# Designing a minibinder against dTDP-4-dehydrorhamnose 3,5-epimerase

The target is dTDP-4-dehydrorhamnose 3,5-epimerase, a bacterial enzyme of rhamnose biosynthesis.

Target sequence: MKFTPDPRLSDIILIEPDVLSDNRGYFFESYHRDKFTDAGIIDRFVQDNQSYSSKGTLRGLHLQREPKGQAKCIRCLDGSIFDVAVDVRPASATFGLWTAYSLSASNYQMLYIPSGFAHGFLVLSDTATIQYKCSETYSQAHELCLRYDDPAVNITWPDTSCLIVSEKDQQGLSLDAFMHP

The site spans strand residues, including L14, F82 and W98–S102, and loop residues, including D6–L9, K55, L124–D126, T156, P158 and D159.

The 92-residue binder starts without a reliably modelled placement: MKKYELDTNEVKVPNVFILQAFFEDPNATEDDIEEAADDLYDLVLERLEELGLDVDEADIKQAHISPGADGEDGEGDVFMFMWIADLTNAKQ

Predicted structure:
Amino acid sequence: MKFTPDPRLSDIILIEPDVLSDNRGYFFESYHRDKFTDAGIIDRFVQDNQSYSSKGTLRGLHLQREPKGQAKCIRCLDGSIFDVAVDVRPASATFGLWTAYSLSASNYQMLYIPSGFAHGFLVLSDTATIQYKCSETYSQAHELCLRYDDPAVNITWPDTSCLIVSEKDQQGLSLDAFMHP
Amino acid sequence: MKKYELDTNEVKVPNVFILQAFFEDPNATEDDIEEAADDLYDLVLERLEELGLDVDEADIKQAHISPGADGEDGEGDVFMFMWIADLTNAKQ
């Protein structure tokens, strides 16, 4: 299992499992507490979520504010997504910077996103099924959303021709609102 | 002979091709980094040709280049490159 910190947002970690394949299919550990802990991922994951989405669905960018902050570990079970994290910690030297990874059922890649980052994704394939682990349970009272198209963040989404964005996510906050929570 | 090795990952779906690569060299010069970026762009073009796609260069963009991690523990010697090709108007 390979853990690679993002070169710009080093608290974001790309996770590449050791995939064992033969003529019957494949096997890999999608989570292993000790291997994650050795790589610096010490969160206790307490809730797993799964979603199914059609092409062009954009969800996010979501986080929960402290004390209900969520670290996440995202993987794509079927299809392909463009998975994005934005640093919205007001005291961070990398505030407002973003990174992204293409997660798919064929590359097996997973992404660790610590608390304090806004998370979202764009479905690239016809459909996508994702699963992610959370270090804290859902709290509606602590939800925050960063606008996916905020010009100060300026995320390079691969395909914006036919986006499907919920009304709630279309009403996400500007980056500036996270400076003054 | 190249002075560096590229660790690449690519995703292709009907309307999008994405190539992401890591370049690690603690002794890289600015010229070495530019050469790596050019080699990755050439690799994108090669991959699109292998797919039989005629893609306008205006639909291929460098979405992201990151320098290495912070400080002395991962300072300046790791770079990430990301190329995104919009295939929406590509011809076979």

All structures and binding outcomes here are predictions, with no experimental affinity measurements behind them. Each step makes swaps in the parent sequence, the best design so far. Residues belong to the binder unless marked as the target's.

## Step 1: V16I/I18K/A63V

V16I/I18K/A63V ranks worse, so the parent sequence stays. The swaps add bulk and a positive charge to strand 2 and enlarge a loop residue. Neither design docks convincingly, so contacts cannot explain the difference.

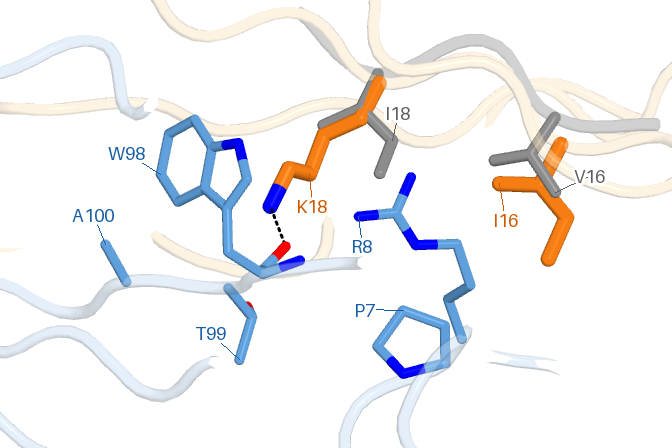
I18K and V16I near target P7, R8 and W98–A100, with the old binder laid onto the new pose; old side chains are gray, new ones orange and target residues blue. Only one of the repeated predictions is pictured each time, with dashes for its possible hydrogen bonds; a bond that most other predictions lack is treated as absent in the text.

## Step 2: M80S

M80S is predicted to be harmful and is dropped. A long hydrophobic side chain on strand 4 becomes small and polar. Placement remains uncertain, so lost hydrophobic surface is only a possible cause.

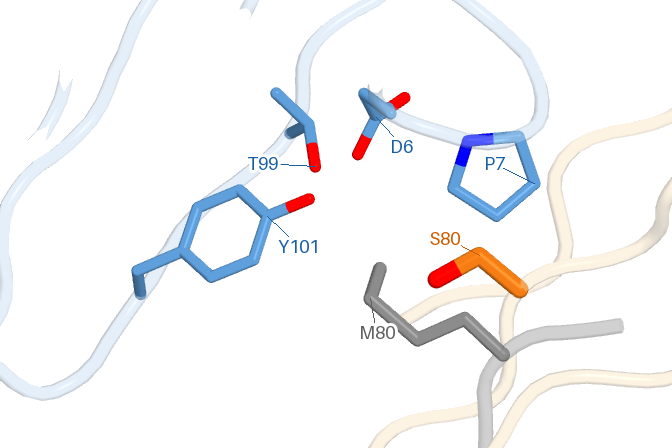
M80S with target D6, P7, T99 and Y101.

## Step 3: D86N

With D86N, predicted binding is improved, and the swap is kept. The binder now has a credible placement, although N86, on strand 4, makes no consistent target contact. Removing a negative charge may suit this fairly acidic target, but no direct interaction explains the gain.

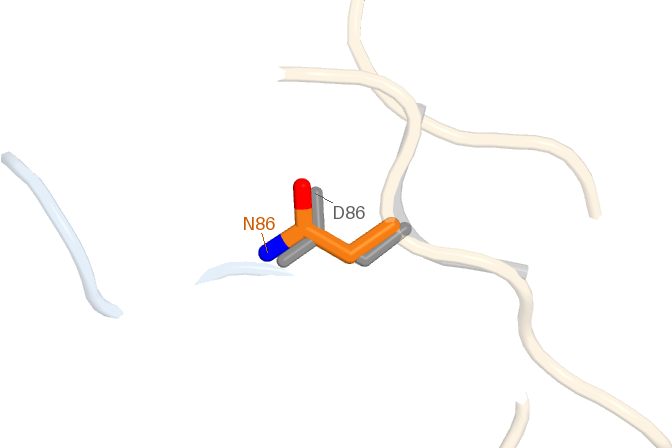
D86N, with no target residue close enough to draw.

## Step 4: N9T/Q62E/P67Y/M80V

N9T/Q62E/P67Y/M80V ranks far worse and is discarded. In the parent sequence, M80 lies against target P7 and Y101, and loop residue P67 also meets target P7. N9 only grazes the target, and Q62 has no lasting partner. After the swaps, the placement becomes uncertain again. Valine may be too short at position 80, as serine may have been, but the changes cannot be separated.

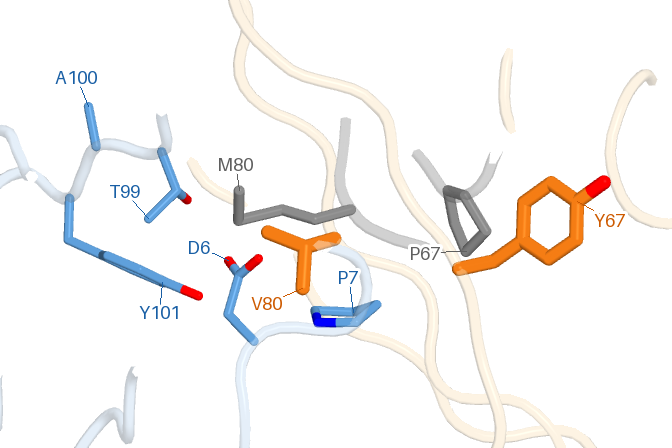
M80V and P67Y with target D6, P7 and T99–Y101.

## Step 5: V13T/P14E/D25I/P67L

V13T/P14E/D25I/P67L ranks far better and becomes the parent sequence. Where P14 had no partner, E14 forms a salt bridge with target K55, despite the nearby negative charge of target D126. T13 retains valine's contact with target L124 but loses target S125, and position 25 stays out of the interface.

L67 only brushes target P7 and R8. Its neighbour S66, however, now rests on target P7 and hydrogen-bonds to target D6, while the A63 backbone bonds to target T156. Both the salt bridge and a loop freed of proline could contribute.

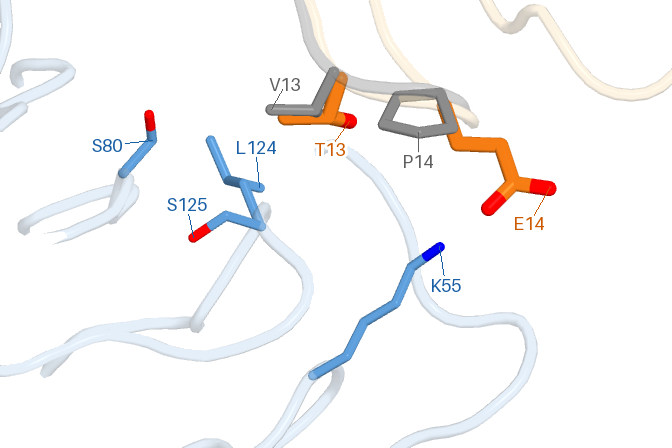
V13T and P14E with target K55, S80, L124 and S125.

## Step 6: F81V

F81V is predicted to be helpful and is carried forward. Neither side chain at this strand 4 position consistently touches the target. Elsewhere, N9 gains a hydrogen bond to the backbone of target S102 and loses its packing against target N107. The benefit is probably indirect, perhaps a change in how the sheet sits.

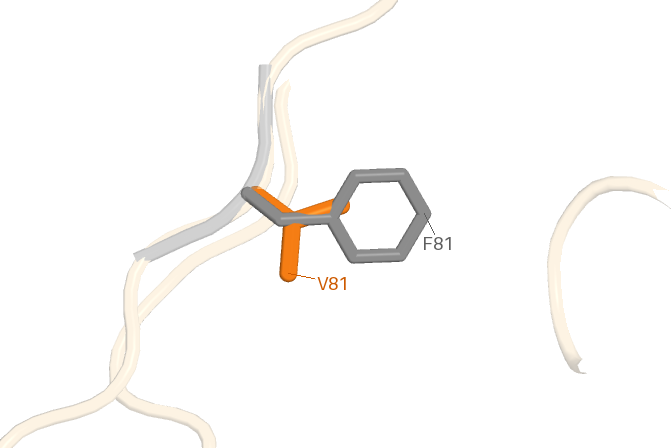
F81V, with no target residue close enough to draw.

## Step 7: H64P

H64P leaves predicted binding essentially unchanged and is not adopted. Loop residue H64 touches target W98 and T99 and hydrogen-bonds to the former's backbone; proline keeps only the packing against target W98. A63 loses target T156 and M82 loses target A100, while I84 gains target F82 and T156. These losses and gains may roughly cancel.

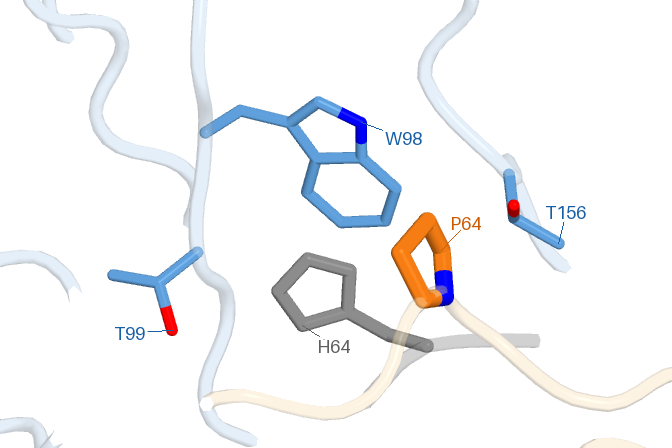
H64P with target W98, T99 and T156.

## Step 8: N15D/A63Y/V78I/I84L

Predicted binding is greatly reduced by N15D/A63Y/V78I/I84L, and the set is rejected. Y63 reaches beyond alanine's partner, target T156, to target F82, W157 and P158. I78 meets target P7 more fully, and L84 retains target P158.

D15 forms a salt bridge with target K55, but E14 loses its own, and the new acid sits near target D159. N9 also loses its bond to target S102, and I18 leaves target P158. The new contacts may come at the expense of more useful ones, though no single swap can be blamed.

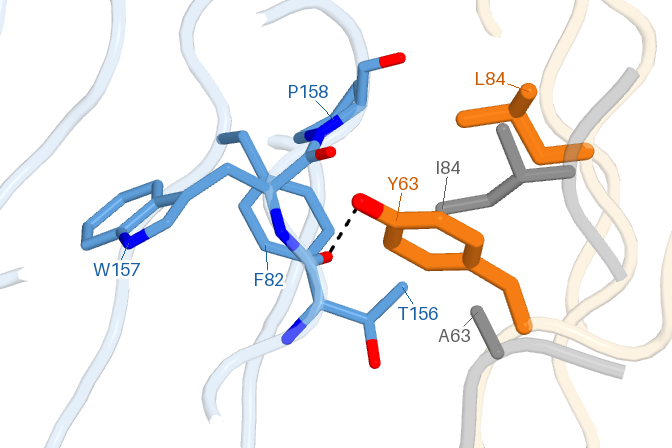
A63Y and I84L with target F82 and T156–P158.

## Step 9: I65Q

I65Q ranks far worse, leaving the parent sequence in place. I65 has no regular target contact, and glutamine merely skims target R8. Yet its neighbours lose hydrogen bonds: A63 to target T156, and S66 to target D6 and the R8 backbone. Isoleucine probably helps hold this loop in shape.

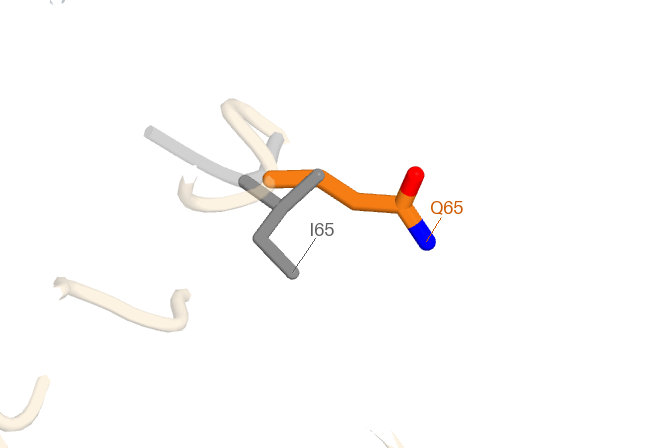
I65Q, with no target residue close enough to draw.

## Step 10: N9L/I18L/A63G/S66A

N9L/I18L/A63G/S66A is predicted to be very harmful and is set aside. On strand 1, L9 trades hydrogen bonds with target S102, N107 and Q109 for packing against target L14, Y101 and Q109. L18 keeps target F82 but loses target P158, and G63 lets go of target T156. A66, lacking a hydroxyl, retains only faint contacts. Losing polar anchors is a plausible cause, but their separate costs are unknown.

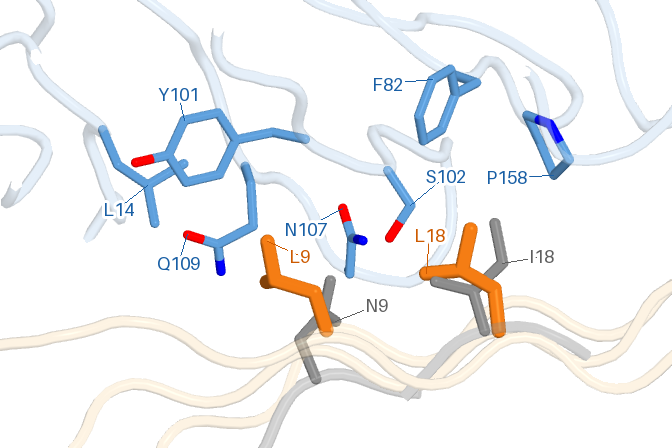
N9L and I18L with target L14, F82, Y101, S102, N107, Q109 and P158.

## Step 11: S66P

S66P sharply reduces predicted binding and is not kept. Serine engages target D6, P7 and R8, whereas proline lies against target L97 and W98. The loop's backbone bond to target T156 shifts from A63 to H64. Proline has neither a hydroxyl nor a backbone NH and restricts the chain, so it probably cannot reproduce serine's fit.

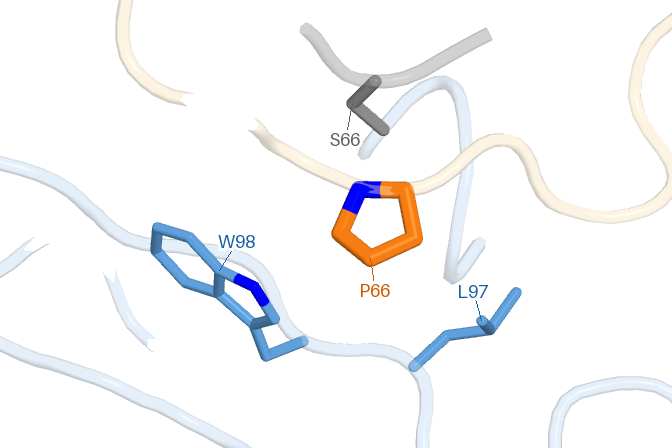
S66P with target L97 and W98, the old binder laid onto the new pose.

## Step 12: F22M/A63S/F79N

F22M/A63S/F79N ranks far worse, and the parent sequence stands. On strand 2, F22 spans target T4, P7, L14 and Y101; methionine loses target L14 and Y101. S63 lacks alanine's backbone bond to target T156, while position 79 remains marginal to the interface. Poorer coverage of the hydrophobic patch may matter, as may changes to the loop or fold.

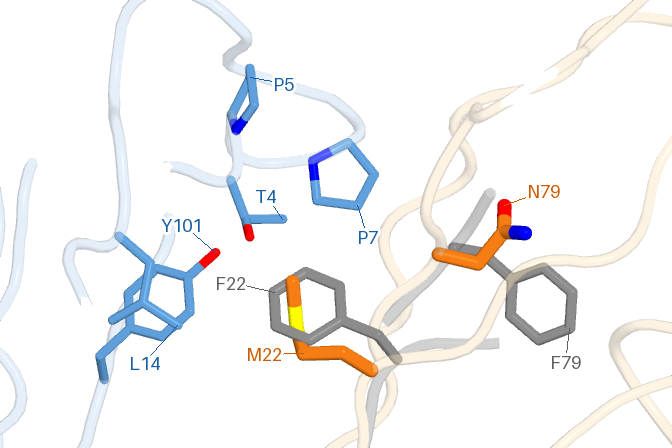
F22M and F79N with target T4, P5, P7, L14 and Y101.

## Step 13: V11T/H64P/L67W

V11T/H64P/L67W improves predicted binding and gives a new parent sequence. On strand 1, threonine resembles valine in shape but turns a packing contact with target S102 into a hydrogen bond. P64 again keeps only target W98, and W67, like leucine, just grazes target P7 and R8.

V16 gains target L124, and I84 gains target F82 and T156. D7 loses a salt bridge with target K2, and N9 its bonds to target S102 and N107. H64P alone was predicted to be harmless, which points to the other swaps or the combination.

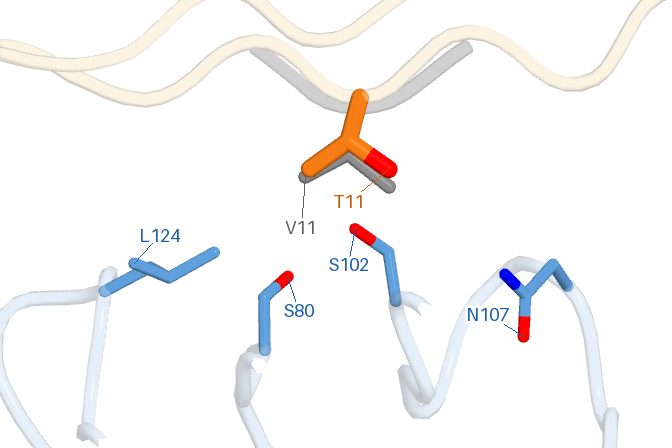
V11T with target S80, S102, N107 and L124.

## Step 14: F22D

F22D ranks worse and is rejected. Aspartate holds none of the ring's contacts with target T4, P7, L14 and Y101. Nearby Q20 also loses target Y101 and its hydrogen bond to the target A100 backbone. A short, charged side chain seems ill suited to this largely nonpolar patch.

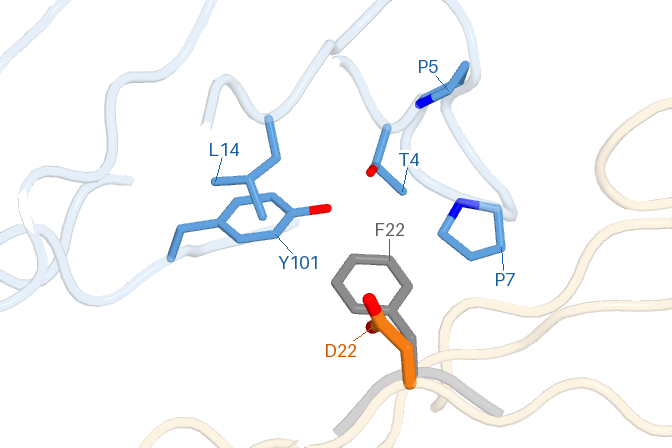
F22D with target T4, P5, P7, L14 and Y101.

## Step 15: W67P

Under W67P, predicted binding is much reduced, so tryptophan stays. Proline makes closer contact with target R8, including a hydrogen bond between backbones. However, S66 loses target D6, N15 loses target D159, and V16 loses target L124. The bond from S66 to target D6 appeared when proline left position 67 in step 5, suggesting that proline here constrains the loop unfavorably.

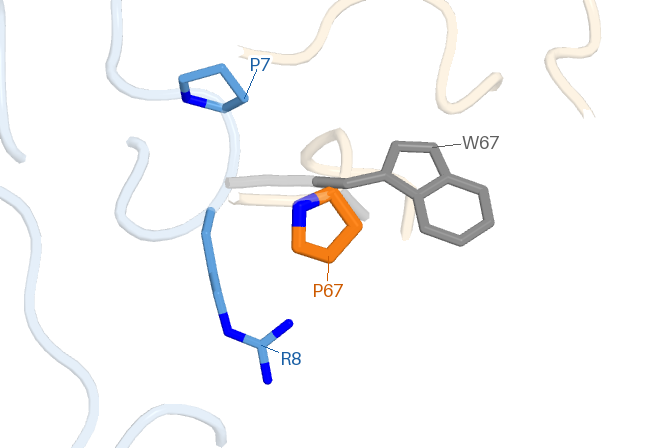
W67P with target P7 and R8.

## What this target wants

The best design comes from step 13 and carries V11T/V13T/P14E/D25I/H64P/P67W/F81V/D86N. It ranks far better than the start and has a confidently predicted interface.

Final sequence: MKKYELDTNETKTENVFILQAFFEIPNATEDDIEEAADDLYDLVLERLEELGLDVDEADIKQAPISWGADGEDGEGDVFMVMWIANLTNAKQ

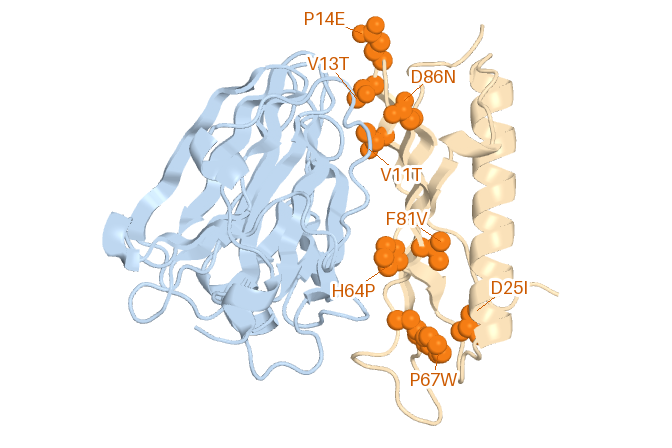
The final complex, with the target pale blue, the binder pale orange and side chains that differ from the start as orange spheres.

The predictions favor a hydrophobic centre. Aromatic F22 covers the patch around target P7, L14 and Y101, with the long side chain of M80 alongside. V16, I18, M82 and I84 together cover target F82, A100, L124 and P158, while A63 and P64 meet target W98.

Around this centre, the models favor polar side chains with matching partners: S66 for target D6, N9 for target Q109, T11 for target S102, N15 for target D159 and acidic E14 for target K55. T13, Q20 and N86 hydrogen-bond to the target backbone. Many of these roles rest on modelled contacts or grouped swaps alone.

Single swaps give the firmest guidance. They favor valine over phenylalanine at 81 and isoleucine over glutamine at 65, although neither favored residue consistently touches the target. The predictions argue against aspartate at 22 or 86, serine at 80, and proline at 66 or 67.